Side-chain substitutions in a nanobody against a Rhodothermus DUF4359 protein

The surface covered by the nanobody was a largely nonpolar stretch of a DUF4359 domain-containing protein from Rhodothermus. Helices supplied most of it, with the remainder coming from strands and loops.

Target sequence: MRIGLVLLLTVAGVLYLYNPKPRAFEEYVRNRAAEHLQQELGSSAVGRAFADAGADLAAVLARKAARRDNYYLWSIYTVDPDGDDGEKDYWRFLGIGGQFFLIERPVR

Starting nanobody: QVQLVESGGGLVQPGGRLRLSCAASGFPFNRGLMQWYRQSPGTERELVAAILIVSGRTDYGDSVKGRFTISRDNAKTTVYLEMNSLKPEDTATYYCSAFQLLAQYWGRGTQVTVSS

Here is the predicted structure of the unmutated complex.
Amino acid sequence: MRIGLVLLLTVAGVLYLYNPKPRAFEEYVRNRAAEHLQQELGSSAVGRAFADAGADLAAVLARKAARRDNYYLWSIYTVDPDGDDGEKDYWRFLGIGGQFFLIERPVR
Amino acid sequence: QVQLVESGGGLVQPGGRLRLSCAASGFPFNRGLMQWYRQSPGTERELVAAILIVSGRTDYGDSVKGRFTISRDNAKTTVYLEMNSLKPEDTATYYCSAFQLLAQYWGRGTQVTVSS
């Protein structure tokens, strides 16, 4: 067996084990929403409470309105908050290596 | 297309009251976090009030707490800001805003002027 084949199988094995699951996606969305709202609202007590509320809302959407397409070594998470397939108003994320990357956002 | 249309602004004397409305469309209203912001010339935009539409939970900026009330009408997909005991310091352009998932949307604003 060649060294190249062993490396390939090792990388594939790692990616398979680190293919992020729906709970990890929910926490990713919560943390990103909180970060955004904290930047928008400042550090006041109202701003912090608002950031928490908005982050919880985003996490609920990530849990209830997301569809996971599992490709074994990575996943695609699609969030369509209003469920309207006739409009391009969905969010799409690549989940790979325990991380998430925004790959498509609503044009609006 | 997300649309937020404010109305109800105007000129009022100190101690007066006004009710602002924000008609929302183009997104699932029941999953929105709706806010009112205000901005005076030469200052940064300031959060006034926020409401989580699904639960009705509200929060307010310190300068308006006890004087302003945010509320919703789900049937009309509209959010209100009831402003009481108005002061000259409340003079600003008031903006309706919506936050959904990771994006913030803004209305055009409505002017509120509190002056003798």

Residues are numbered sequentially along each chain, not by an antibody scheme. The nanobody's third binding loop, CDR3, lay where the target's helical Val29, Ala33 and Leu61 met its strand residues Val79, Trp91 and Phe93. CDR1, CDR2 and the framework covered more of the helices, around the target's Leu41, Phe50 and Leu57.

All structures and effects on binding were computed by a model that predicts complexes and assesses their interfaces, and none was measured. Each design was built on and compared with the reference, the best design up to that point, beginning with the starting nanobody.

1. Leucine 102 in CDR3, which rested against the target's Arg32, Ala33, Trp91 and Phe93, was changed to glutamate. The design ranked far lower and was dropped. The model could not place it with confidence, so no new contacts could be read. A charged group is costly to bury, which probably made it a poor partner for the aromatic rings.

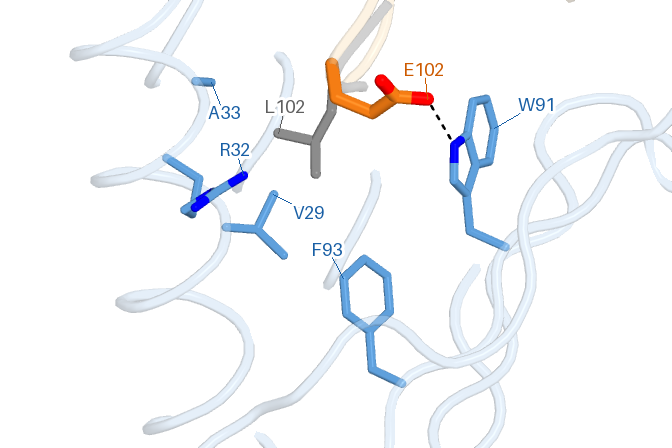
Leucine 102 to glutamate, with the old side chain gray, the new one orange and target residues, including Arg32, Trp91 and Phe93, blue. These views use one predicted model apiece and draw its polar contacts as dashes; the description keeps to bonds found in a majority of the models.

2. The same leucine was changed to glycine, removing the side chain that met the target's Trp91 and Phe93. This too ranked far lower, with no dependable binding geometry. Since glycine brings no charge, lost packing or a looser loop was the likely cost.

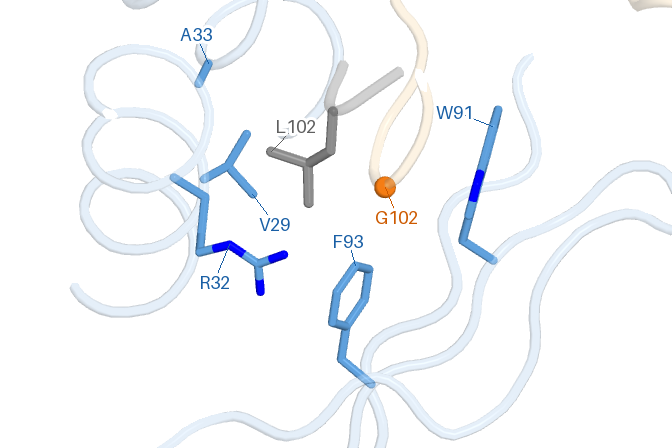
Leucine 102 to glycine, beside the target's Arg32, Trp91 and Phe93.

3. Aspartate 59 in CDR2, which grazed the target's Val46 and Phe50, went to leucine, and leucine 102, beside the target's Arg32 and Trp91, went to lysine. The pair ranked far lower, and its placement was uncertain. A positive charge near that arginine was a plausible cause, although the two substitutions were not separated.

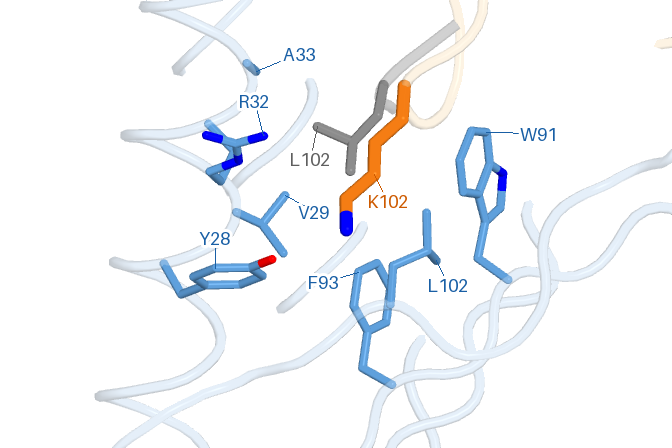
Leucine 102 to lysine, laid onto the earlier design's pose, near the target's Arg32, Trp91 and Phe93.

4. Leucine 102 to aspartate put a short acid in place of the side chain touching the target's Arg32, Ala33, Trp91 and Phe93. The result ranked far lower, again without a reliable complex. Aspartate resembles leucine in shape, so polarity seemed the problem, and the nearby arginine had rescued neither acid.

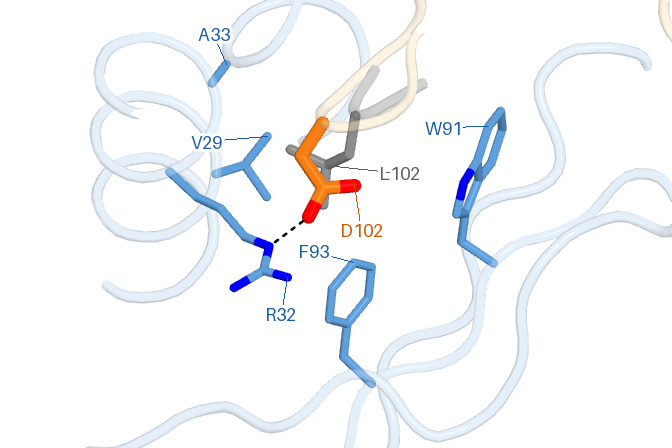
Leucine 102 to aspartate, among the target's Val29, Arg32, Trp91 and Phe93.

5. Alanine 103 in CDR3, lying against the target's Trp91, became serine. The ranking hardly moved, and the reference was kept. Serine formed a hydrogen bond to Trp91, while the binder's Leu102 lost touch with that ring and its Gln100 shifted there from the target's Pro81. The new bond may simply have offset lost packing.

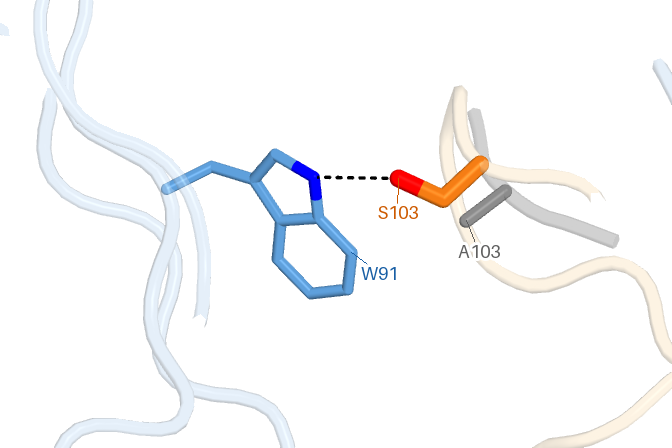
Alanine 103 to serine, next to the target's Trp91.

6. Leucine 101 in CDR3, nestled among the target's Val29, Leu61, Val79 and Trp91, was changed to tyrosine. This design ranked far lower and had no trustworthy pose. Either the larger ring or its polar hydroxyl could have suited the nonpolar pocket badly, and this result alone could not say which.

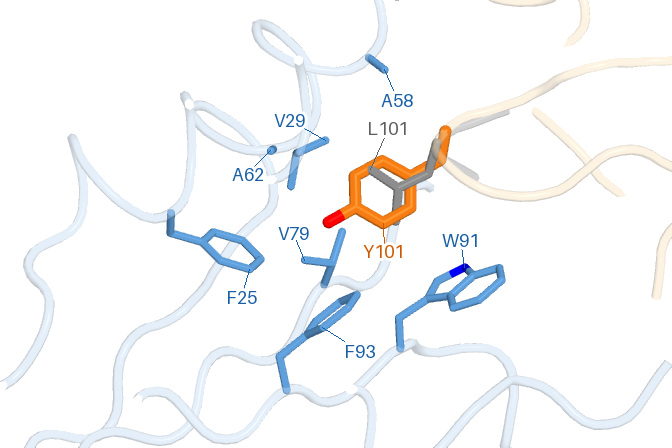
Leucine 101 to tyrosine, surrounded by the target's Val29, Ala62, Val79, Trp91 and Phe93.

7. Leucine 52 in CDR2, touching the target's Leu57, went to phenylalanine, while phenylalanine 99 in CDR3, on the target's Ala33, His36 and Leu37, went to methionine. Together they ranked far lower, and the model settled on no clear arrangement. Crowding at 52 or loss of the flat ring at 99 might have been responsible.

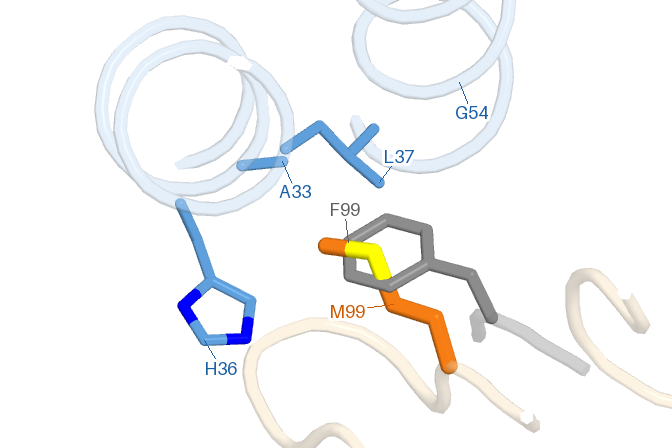
Phenylalanine 99 to methionine, facing the target's Ala33, His36 and Leu37.

8. Leucine 102, in its site by the target's Arg32, Ala33, Trp91 and Phe93, was shortened to valine. The design ranked about level and was not adopted. Valine kept those partners except Ala33, though the binder's Leu52 and Gln1 lost their contacts and its Gln100 moved toward the target's Trp91. A compact, branched hydrocarbon was apparently enough here.

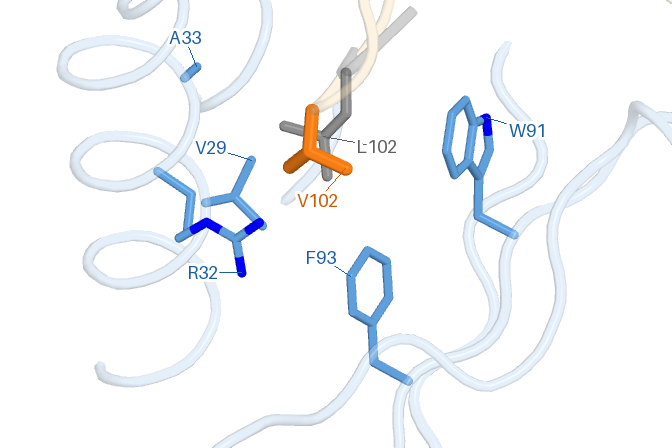
Leucine 102 to valine, against the target's Arg32, Trp91 and Phe93.

9. In CDR3, phenylalanine 99 went to tryptophan and glutamine 100 to valine. The former had covered the target's Ala33, His36 and Leu37, and the latter its Pro81. The ranking was essentially unchanged, so the reference stood. Tryptophan retained His36 and Leu37, whereas valine only brushed Leu61, Pro81 and Trp91. A bigger ring seemed to fit without adding useful packing.

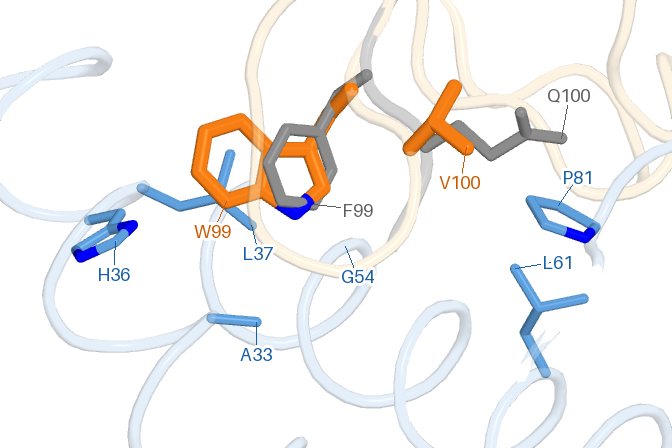
Phenylalanine 99 to tryptophan and glutamine 100 to valine, with the target's His36, Leu37, Leu61 and Pro81.

10. Glycine 32 in CDR1 and aspartate 59 in CDR2 both became phenylalanine. The glycine had only skimmed the target's Leu57, and the aspartate its Val46 and Phe50. This design ranked much the same and was set aside. The ring at 32 stayed marginal, but the one at 59 settled against the target's Phe50 and Ala53. The contacts did not explain why that brought no gain.

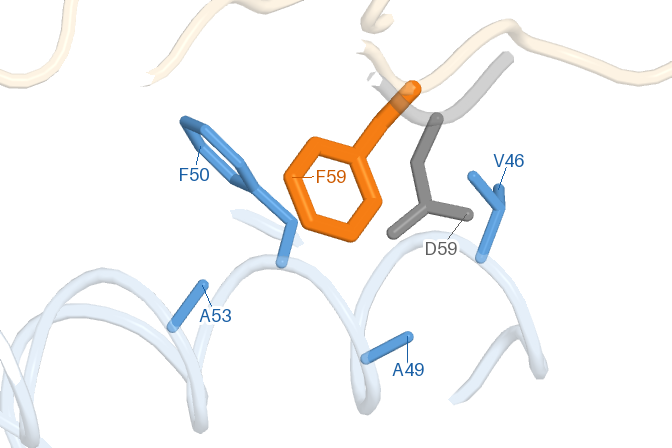
Aspartate 59 to phenylalanine, near the target's Val46, Phe50 and Ala53.

11. Arginine 57 in CDR2, faintly touching the target's Ala49 and Ala53, went to serine, and leucine 102, against the target's Trp91 and Phe93, went to phenylalanine. The combination ranked lower and could not be positioned reliably. The ring may have been too bulky for a site that accepted leucine and valine, though losing the arginine could also have mattered.

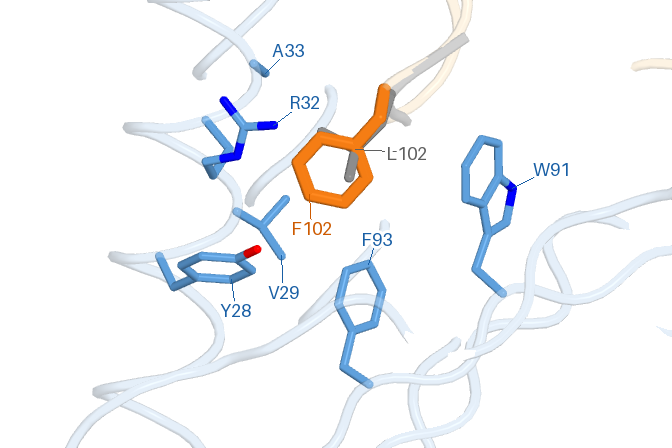
Leucine 102 to phenylalanine, beside the target's Tyr28, Arg32, Trp91 and Phe93.

12. Leucine 101, which met the target's Val29, Leu61, Val79 and Trp91, was changed to phenylalanine. The design ranked higher and became the reference. The ring kept those partners and also reached the target's Ala58 and Phe93, probably filling the pocket more completely. Tyrosine differs only by a hydroxyl, so its poor showing now pointed to that group, through its polarity or extra length.

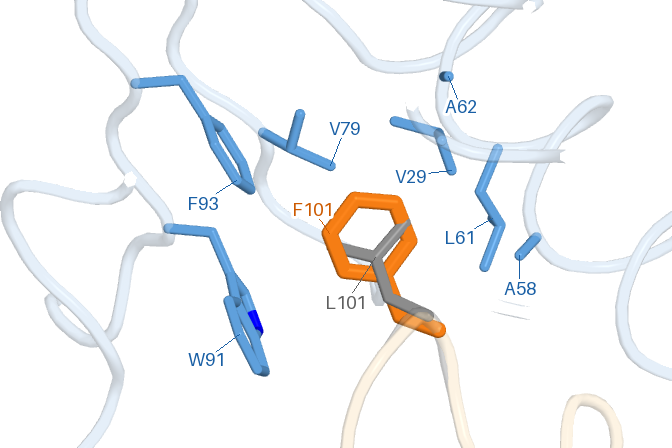
Leucine 101 to phenylalanine, among the target's Val29, Ala58, Leu61, Val79, Trp91 and Phe93.

13. In CDR3, glutamine 100, resting on the target's Pro81, went to arginine, and tyrosine 105, without a steady partner in this reference, went to tryptophan. The design ranked neither higher nor lower and was not kept. Arginine formed a salt bridge with the target's Asp82, and tryptophan grazed its Arg108, but the binder's Arg31 lost a hydrogen bond to the Pro81 backbone. One polar contact may merely have replaced another.

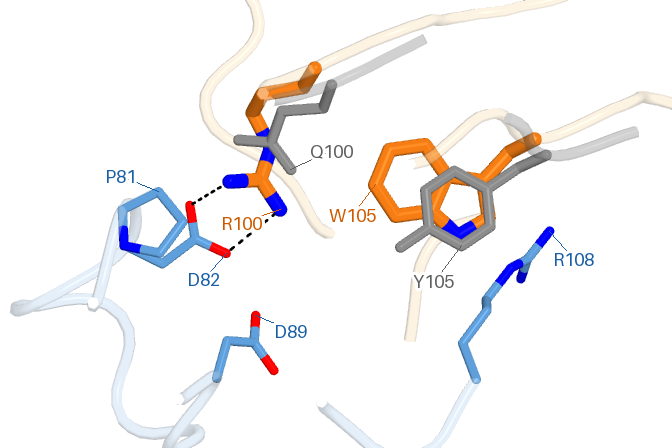
Glutamine 100 to arginine and tyrosine 105 to tryptophan, with the target's Pro81, Asp82 and Arg108.

14. Arginine 31 in CDR1, hydrogen-bonded to the backbone of the target's Pro81, became tyrosine, and threonine 58 in CDR2, just reaching the target's Phe50, became valine. The pair ranked higher, and both were carried forward. Tyrosine lay on the target's Val60 and Leu61, while valine remained peripheral. The binder's Leu52 and Arg57 gained contacts with the target's Ala53 and Phe50, respectively, although its Tyr37 left Leu41 and its Phe101 traded Ala58 for Ala62. Better coverage of the nonpolar helical surface was a likely reason, but neither substitution was tested alone.

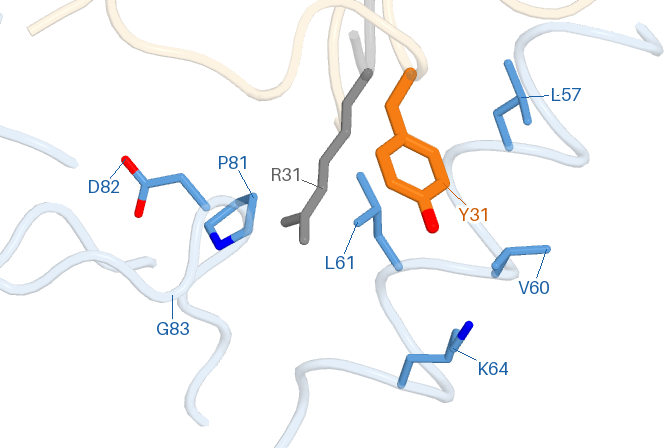
Arginine 31 to tyrosine, near the target's Val60, Leu61 and Pro81.

15. Glycine 32 in CDR1, which had no consistent target contact, went to alanine, and alanine 50 in CDR2, against the target's Phe50, went to threonine. Ranking higher, this design became the reference. Alanine found no steady partner either, and threonine stayed on Phe50. The binder's Leu52 now joined it there, while its Gln1 left the target's Arg108. Snugger packing around Phe50 or a stiffer CDR1 could have helped, and the credit could not be divided.

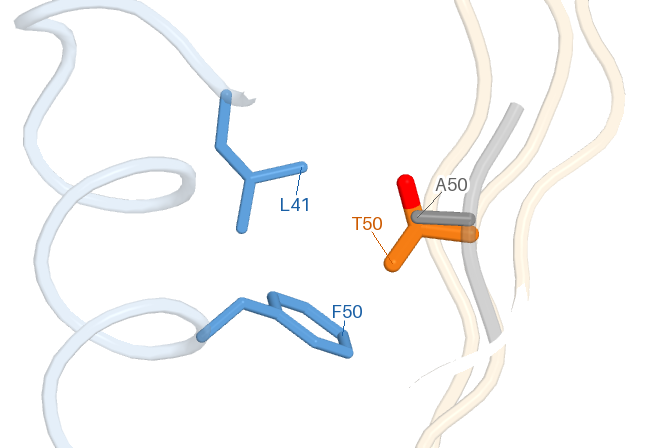
Alanine 50 to threonine, by the target's Leu41 and Phe50.

16. Glutamine 35 in CDR1, lightly touching the target's Leu41, went to arginine, and phenylalanine 101 returned to leucine. That ring had contacted the target's Val29, Leu61, Ala62, Val79, Pro81, Trp91 and Phe93. The design ranked lower and was discarded. Leucine lost Val29, Pro81 and Phe93, and arginine only skirted the target's Leu37, Glu40 and Leu41. An underfilled pocket probably contributed, though the arginine and shifts in neighbouring contacts may have too.

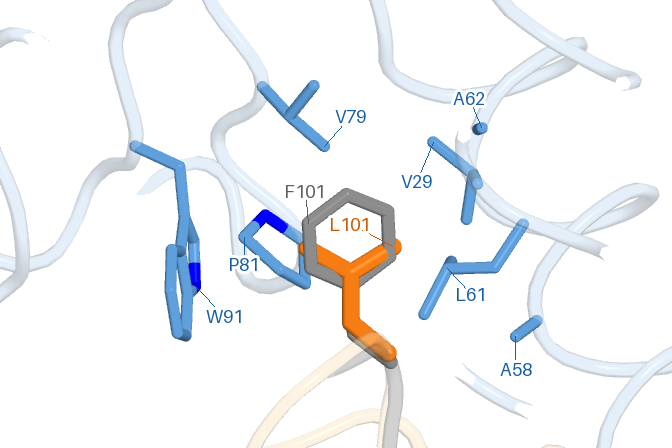
Phenylalanine 101 to leucine, with the target's Val29, Leu61, Val79, Pro81 and Trp91.

17. Phenylalanine 101, spanning the pocket from the target's Val29 to its Pro81, was changed to valine with no other substitution. This ranked lower, leaving the reference in place. Valine reached only the target's Leu61 and Trp91, and the binder's Tyr31 and Leu52 changed partners. The short side chain most likely left much of the pocket empty.

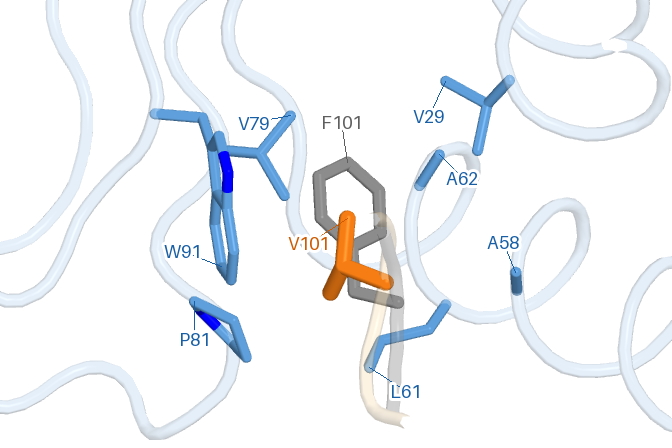
Phenylalanine 101 to valine, amid the target's Val29, Leu61, Val79 and Trp91.

The best design overall was design 15, which ranked far higher than the start and had a confidently predicted interface. It carried arginine 31 to tyrosine, glycine 32 to alanine, alanine 50 to threonine, threonine 58 to valine and leucine 101 to phenylalanine.

Final nanobody: QVQLVESGGGLVQPGGRLRLSCAASGFPFNYALMQWYRQSPGTERELVATILIVSGRVDYGDSVKGRFTISRDNAKTTVYLEMNSLKPEDTATYYCSAFQFLAQYWGRGTQVTVSS

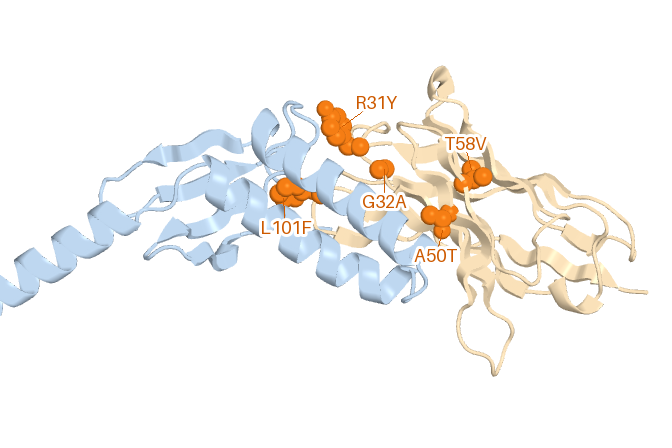
The whole final complex, with the target pale blue, the binder pale orange and the side chains that differ from the start as orange spheres.

For this target, the predictions favored close nonpolar packing by CDR3. Binder position 101 did best with phenylalanine, filling the pocket lined by the target's Val29, Leu61, Val79, Trp91 and Phe93. Position 102 suited leucine or valine, against the target's Arg32, Trp91 and Phe93. An aromatic ring at 99 lay on the target's His36 and Leu37, with phenylalanine or tryptophan both appearing acceptable.

Along the helices, the favored design placed Tyr31 on the target's Leu57, Val60 and Leu61, and gathered Leu33, Thr50 and Leu52 around the target's Phe50. Its framework Leu47 met the target's Leu41, and its Tyr37 hydrogen-bonded to the target's Glu40. The gains involving positions 31, 32, 50 and 58 came in pairs, so they supported those combinations rather than any single residue.

The predictions argued against tyrosine or a smaller side chain at 101, and against acids or glycine at 102. Lysine and phenylalanine at 102 were also suspect, as was methionine 99 with phenylalanine 52, though all appeared only in double substitutions. Designs that added a hydrogen bond at 103 or a salt bridge at 100 showed no gain in predicted binding.